Mutational analysis of a minibinder against an Anopheles single domain-containing protein

The surface covered by the binder on this Anopheles single domain-containing protein comprised a hydrophobic helix, an exposed β-strand and an adjoining patch of sheet and loops. The binder had 76 residues, arranged as four strands and a helix. All structures and binding outcomes were computational predictions, not measurements.

Target sequence: MGKMKVALFVGLTVAFMAMGQTDAAAAILVNATHPDHPGACYDSHREISIKPDEEVQLAGECAVMSCNAEFTLSFYSCGVSNVESPECVKTGQDLSKAYPECCKKYTCKDKDGKTYFL

Starting binder sequence: PPQTLYLFQRVEDGILVSIFTEDDGGNIEDAEYYLLHKNADGSITIEKLDDEEKKKYYPAINALIKKFFPDFFKIQ

Folding the sequences together gives this model.
């Protein structure tokens, strides 16, 4: 376990479980600093700076990013697994809603014909 | 400073945790993979996956990397 401290591993896993999402994925980037963006986490792919204790809903994605005081960048988005059920049709994410509500990408029918979303 | 990427994903049997560093050469096969199980008594078991157990998760891990940090690994 040379790449990870046990306390950090357990703490992040408990926090992820406590989010209560059924279709969720997370990424944590340690030491997410850049010299041109002092005092902030920096995501070079999206060219976004995020200050500690701030959270940003990403435009055009069903995802949020946040930064903590240790400059750990957290990224939360929808899971990548698919529903393979005959009663469900993939309708895609609803980007008019904020994460995690935008993650529901299937329209389904129950036995009584009632519509529900996954 | 070197960066470490942790990926967390719910799977059927619990939480899959994948750990990548800049020094892993951008190869998902060389990263460490752990499966966390919540047992019926509420305790948590941590299992490190061996090389065969990892393989079934490679498609899901590739999809997560492309979603979160596509430039972190230049292996695709």
């Amino acid at each position: 376990m040379g790449k990870m401290k046990v306390a950090l591993f357990v703490g992040l896993t408990v926090a992820f479980m406590a989010m209560g999402q059924t279709d969720a994925a997370a990424a944590i980037l340690v030491n997410a600093t850049h010299p041109d963006h002092p005092g902030a986490c920096y995501d070079s792919h999206r060219e976004i700076s995020i200050k500690p204790d701030e959270e940003v809903q990403l435009a055009g994605e069903c995802a949020v990013m946040s930064c903590n005081a240790e400059f750990t960048l957290s990224f939360y988005s929808c899971g990548v697994s698919n529903v393979e059920s005959p009663e469900c049709v993939k309708t895609g994410q609803d980007l008019s809603k904020a994460y995690p509500e935008c993650c529901k990408k299937y329209t389904c029918k129950d036995k009584d014909g009632k519509t529900y979303f996954l | 400073p070197p960066q470490t990427l942790y990926l967390f994903q719910r799977v059927e049997d619990g939480i899959l945790v994948s750990i990548f560093t800049e020094d892993d050469g951008g190869n998902i096969e060389d990263a460490e993979y752990y499966l966390l199980h919540k047992n019926a008594d509420g305790s948590i078991t941590i299992e490190k996956l061996d090389d065969e157990e990892k393989k079934k998760y490679y498609p899901a891990i590739n999809a997560l990397i492309k979603k979160f940090f596509p430039d972190f690994f230049k292996i695709q």

Initially, the binder's first strand paired with the target strand through backbone hydrogen bonds to Ala26, Ile28 and Val30. The face of its sheet met Phe9, Leu12, Thr13 and Phe16 of the target helix, while the end of its own helix lay near target His45, Arg46 and Phe75.

1. In terms of predicted binding, p.Thr4Leu left the binder on par with the starting design. Leucine kept the backbone hydrogen bond to target Val30 and added packing against it, but this extra nonpolar contact on the first strand brought no evident benefit. Binder Tyr6 also lost its hydrogen bond to the target Lys3 backbone.

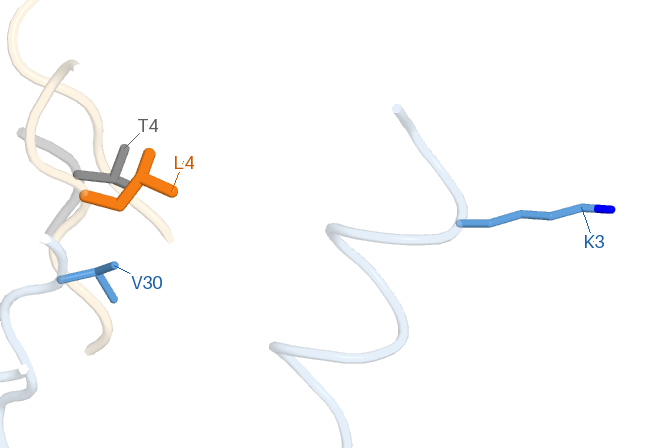
The p.Thr4Leu mutation beside target Lys3 and Val30, with the old side chain in gray, the new one in orange and target residues in blue. In every panel, a dashed line is a polar contact in that particular model; a bond that most other predictions lack is treated as absent in the text.

2. The p.Phe68Trp variant was predicted to be about as potent a binder as the starting design. On the binder helix, tryptophan retained packing against target Ala25, Phe75 and Ser77 and the backbone hydrogen bond to Arg46, but lost Ala26 and Ala27. The patch apparently accommodated a larger ring without rewarding it.

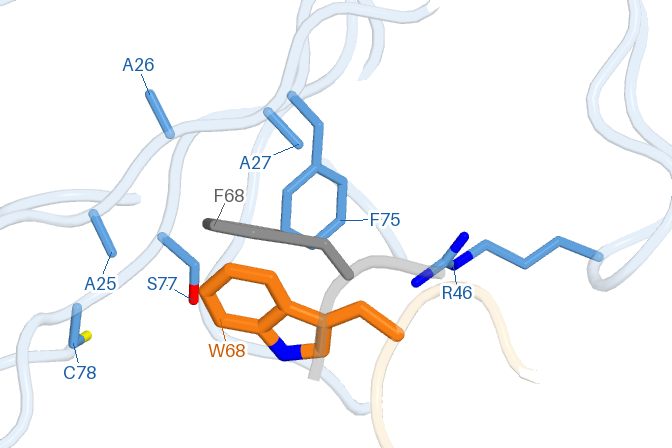
The p.Phe68Trp mutation with target Ala25, Ala26, Ala27, Arg46, Phe75, Ser77 and Cys78.

3. With p.Asp30Gln, the modelled binder bound essentially no differently. This loop aspartate had only grazed target Lys3, and glutamine made no persistent contact, so the negative charge probably contributed little.

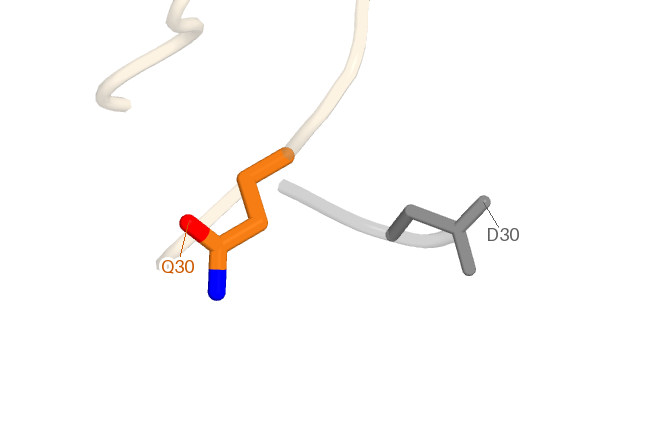
The p.Asp30Gln mutation, with the old binder superimposed on the new pose and no target residue near enough to be drawn.

4. Introduced into another binder loop, p.Asp24Glu was a neutral change for predicted binding. Aspartate had formed a salt bridge with target Lys3, whereas the longer glutamate made only marginal contact. The bridge seemed dispensable, as solvent-exposed ion pairs often are.

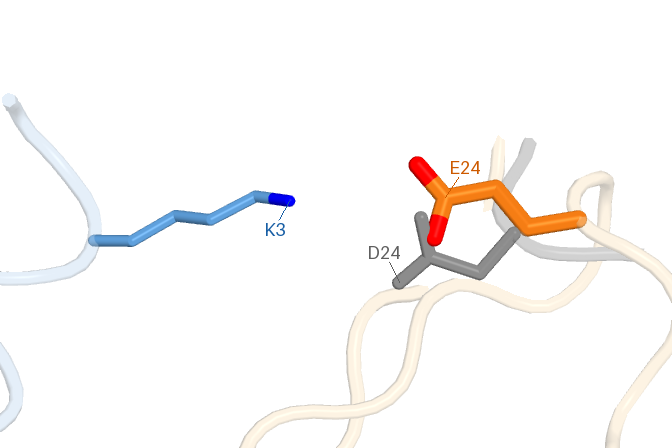
The p.Asp24Glu mutation with target Lys3.

5. The p.Ile15Met mutation was expected to leave complex formation largely unaffected. Isoleucine, on the second binder strand, had rested against Thr13, Phe16 and Met17 of the target helix. The flexible methionine touched Ala15 instead, suggesting that a close nonpolar fit was not required here.

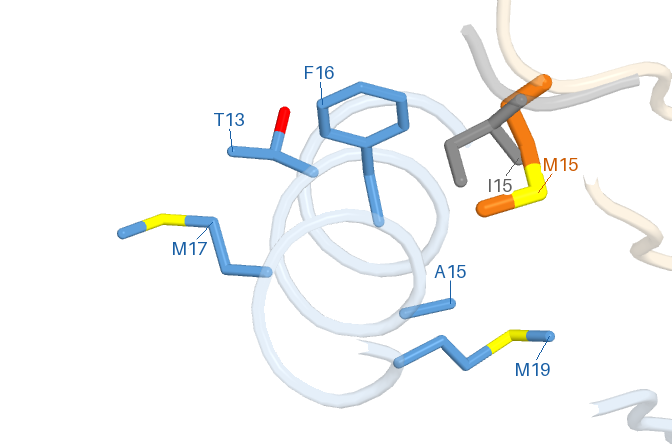
The p.Ile15Met mutation with target Thr13, Ala15, Phe16, Met17 and Met19.

6. The p.Tyr6Phe/p.Ala63Pro/p.Phe68His variant was computed to bind about as well as the starting design. Lacking a hydroxyl, binder Phe6 made no hydrogen bond to target Lys3 and exchanged Met4 for Leu8, Phe9 and Leu12, while keeping its contacts with Ile28 and Val30. In the binder helix, position 63 remained clear of the target, and the more polar His68 retained only target Phe75. Gains and losses may have cancelled.

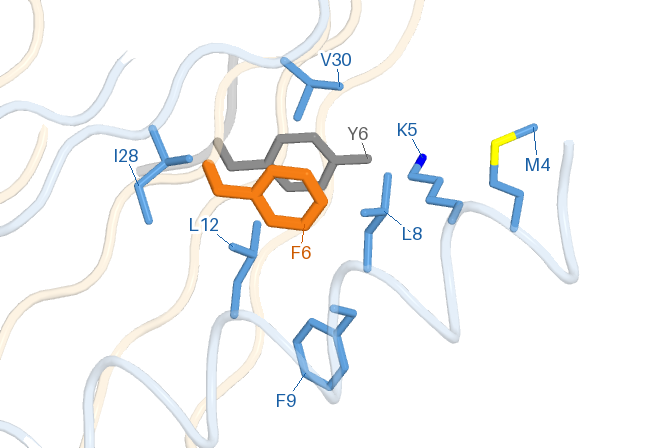
The p.Tyr6Phe mutation with target Met4, Lys5, Leu8, Phe9, Leu12, Ile28 and Val30.

7. For predicted binding, p.Tyr34Leu was comparable to the starting design. The tyrosine, on the third binder strand, had packed against target Met1 and Phe9, and the smaller leucine reached neither consistently. Other binder residues also covered Phe9, which may have made the ring redundant.

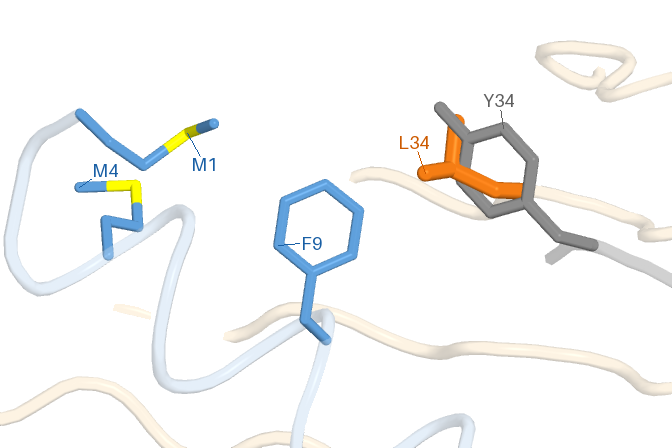
The p.Tyr34Leu mutation with target Met1, Met4 and Phe9.

8. The p.Tyr6Val/p.Asp24Tyr/p.Ala63Val variant had roughly unchanged predicted potency. Binder Val6 preserved the backbone pairing with target Ile28 and packed against it, but gave up Lys3, Met4 and Val30. Binder Tyr24 lost the salt bridge to target Lys3, and Val63 merely brushed target Val80. The result again suggested little dependence on the target's N-terminal residues.

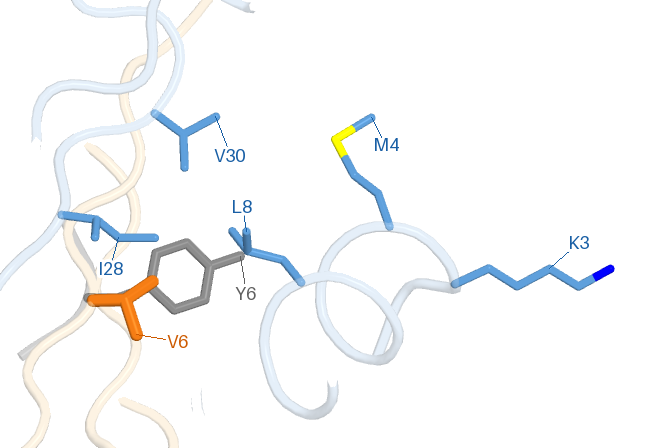
The p.Tyr6Val mutation with target Lys3, Met4, Leu8, Ile28 and Val30.

9. With p.Ile15Thr/p.Ile19Thr/p.Lys67Leu, modelled binding was much the same, so the starting sequence remained the best design so far. On the second binder strand, Thr15 kept target Phe16 and Met17 but lost Thr13, and Thr19 gave up glancing contacts with Lys3 and Met4. On the binder helix, Leu67 retained the backbone hydrogen bond to target Arg46 but could not reproduce lysine's bond to the Cys78 backbone. The individual effects could not be separated.

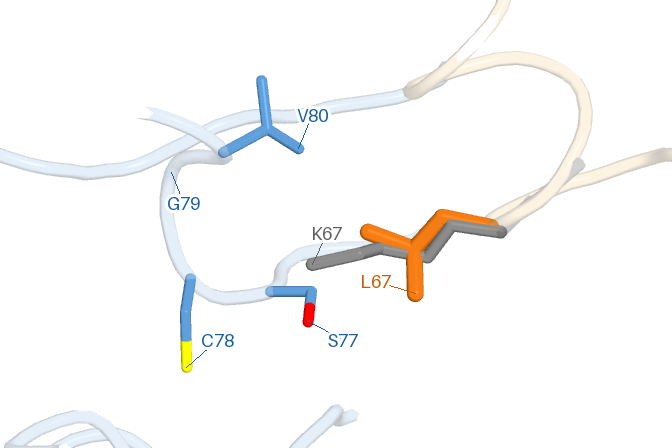
The p.Lys67Leu mutation with target Ser77, Cys78, Gly79 and Val80.

10. The p.Gln9Glu/p.Ile15Thr/p.Phe69Ala combination was predicted to favor complex formation and became the best design so far. Binder Glu9, on the first strand, kept weak contacts with target Phe16 and Ala24 but lost one with Val80. Binder Thr15 touched only Phe16, and Ala69, just beyond the helix, relinquished the packing on target Ala27 and Leu29. Meanwhile, binder Tyr6 gained target Leu12 and lost its Lys3 bond, Phe8 gained Thr13, and Arg10 formed a hydrogen bond to the Phe16 backbone. Since the mutated residues only lost contacts, the benefit may have come from closer seating against the target helix, and no single mutation could be credited.

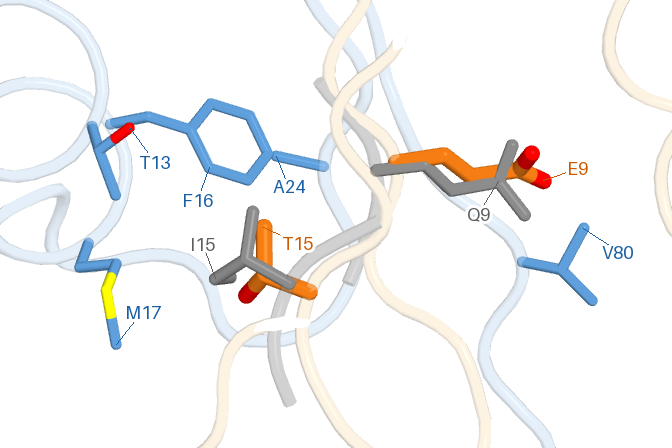
The p.Ile15Thr and p.Gln9Glu mutations with target Thr13, Phe16, Met17, Ala24 and Val80.

11. On this new background, p.Tyr6Ile/p.Phe8Leu/p.Leu36Tyr was computed to bind about equally well. Binder Ile6 and Leu8 preserved the strand pairing and together covered target Phe9, Thr13, Phe16, Ala26 and Ile28, although Leu8, Leu12 and Val30 of the target dropped out of their reach. On the third binder strand, Tyr36 added target Val10 and Met17 to the existing Thr13 contact. Aliphatic residues thus appeared adequate on the first strand, perhaps with compensation from tyrosine.

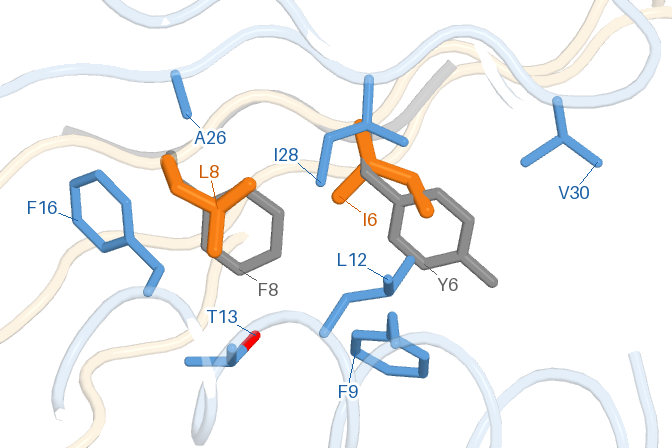
The p.Phe8Leu and p.Tyr6Ile mutations with target Phe9, Leu12, Thr13, Phe16, Ala26, Ile28 and Val30.

12. In predicted binding, p.Asp71Gln was level with the best design so far and was not carried forward. Aspartate in the binder's terminal loop had by then been only lightly touching target His45. Glutamine packed against that residue and hydrogen-bonded to Ser44, but such peripheral contacts presumably offered little over solvation by water.

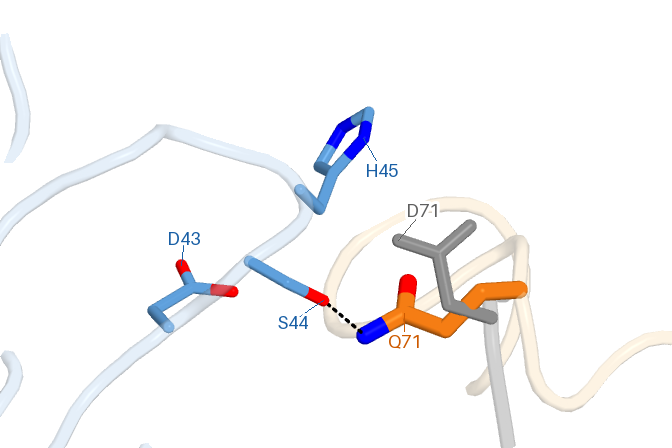
The p.Asp71Gln mutation with target Asp43, Ser44 and His45.

13. The p.Leu5Phe mutation rendered the binder less potent in the prediction and was discarded. Leucine on the first binder strand had packed against target Leu29, and phenylalanine added Ala27 with no contact lost. The contacts therefore did not explain the decline, although a rigid ring may have fitted poorly beside the paired strands.

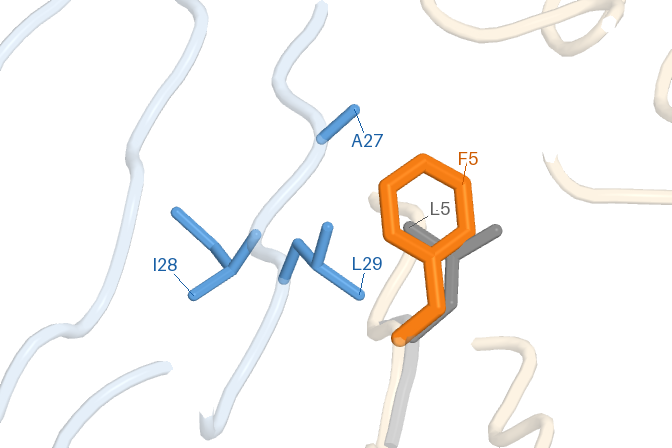
The p.Leu5Phe mutation with target Ala27, Ile28 and Leu29.

14. With p.Gln3Ile, the modelled binder bound worse than the best design so far, which was retained. Glutamine, just before the first binder strand, had packed against target Leu29 and Asn31 and hydrogen-bonded to the Asn31 backbone. Isoleucine kept only Leu29. Although binder Arg10 gained contacts with target Met17 and Ala24, the loss of a polar anchor at the end of the strand pair probably outweighed them.

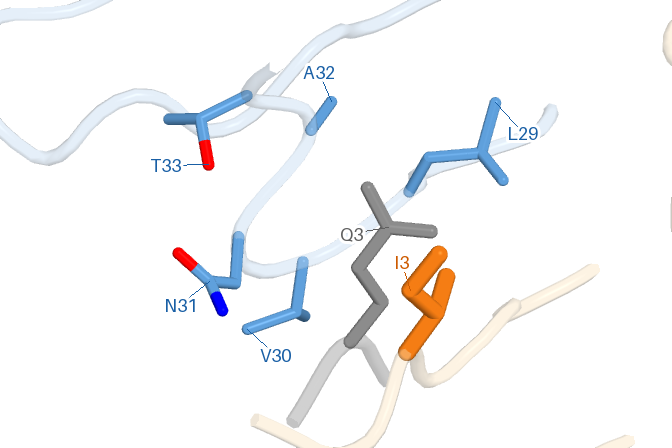
The p.Gln3Ile mutation with target Leu29, Val30, Asn31, Ala32 and Thr33.

15. Introduced into the third binder strand, p.Leu36Asn was an improvement for predicted binding and was carried forward. Leucine had simply packed against target Thr13, whereas asparagine both packed and formed a hydrogen bond. Binder Ile44 also gained target Val14, and Phe68 gained Met65. A short amide plausibly suited this polar residue on a mostly hydrophobic helix, whereas the broader packing by tyrosine in variant 11 had accompanied no net gain.

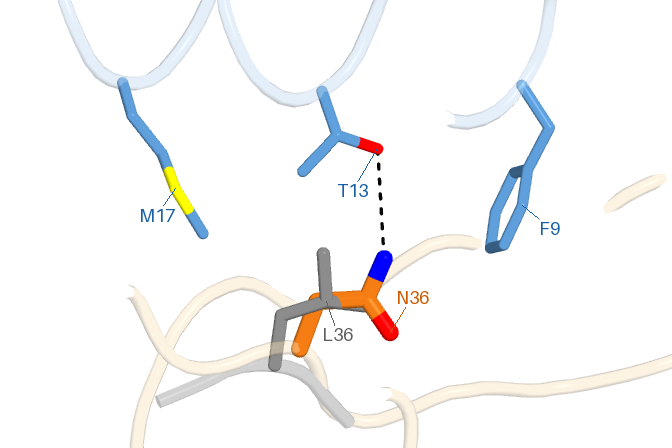
The p.Leu36Asn mutation with target Phe9, Thr13 and Met17.

16. Applied alone to this design, p.Lys67Leu was expected to favor complex formation and was kept. Leucine preserved the packing on target Phe75 and the backbone hydrogen bond to Arg46, while losing the bond to Cys78. Binder Glu9 now packed against target Val80 and hydrogen-bonded to both the backbone and side chain of Ser81. Removing lysine may have let this target loop settle against the glutamate. That would fit the neutral result of variant 9, which still had Gln9, although the two designs also differed elsewhere.

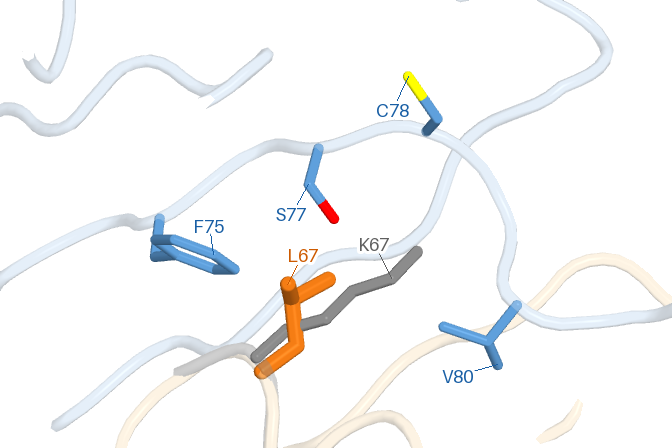
The p.Lys67Leu mutation with target Phe75, Ser77, Cys78 and Val80.

The best design overall carried p.Gln9Glu/p.Ile15Thr/p.Leu36Asn/p.Lys67Leu/p.Phe69Ala. It was predicted to bind far better than the starting design, and its interface was modelled with confidence.

Final binder sequence: PPQTLYLFERVEDGTLVSIFTEDDGGNIEDAEYYLNHKNADGSITIEKLDDEEKKKYYPAINALIKLFAPDFFKIQ

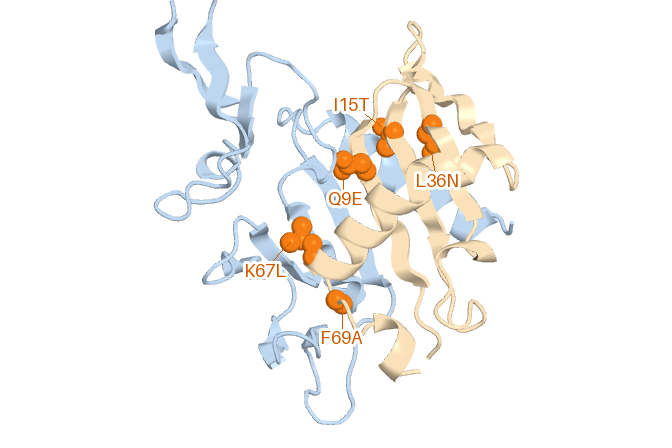
The final complex, with the target in pale blue, the binder in pale orange and side chains differing from the start as orange spheres.

Taken together, the predictions favored a binder whose positions 4, 6 and 8 paired through the backbone with target Val30, Ile28 and Ala26. Hydrophobic side chains at 6 and 8, aromatic or aliphatic, covered the target helix and adjacent strand, while binder Leu5 and Phe68 lay on the strand's other face and the neighboring sheet. Polar residues were favored where they had a specific partner: binder Gln3 with the target Asn31 backbone, Asn36 with Thr13, and probably Glu9 with the Val80–Ser81 loop, in company with leucine at binder position 67. The smaller Thr15 and Ala69 were supported only as part of a combination. Extra contacts from binder positions 4 and 71 brought no predicted benefit, and bonds to target Lys3 appeared expendable. The changes the predictions argued against were phenylalanine at binder position 5 and replacing the hydrogen-bonding Gln3 with a nonpolar residue such as isoleucine.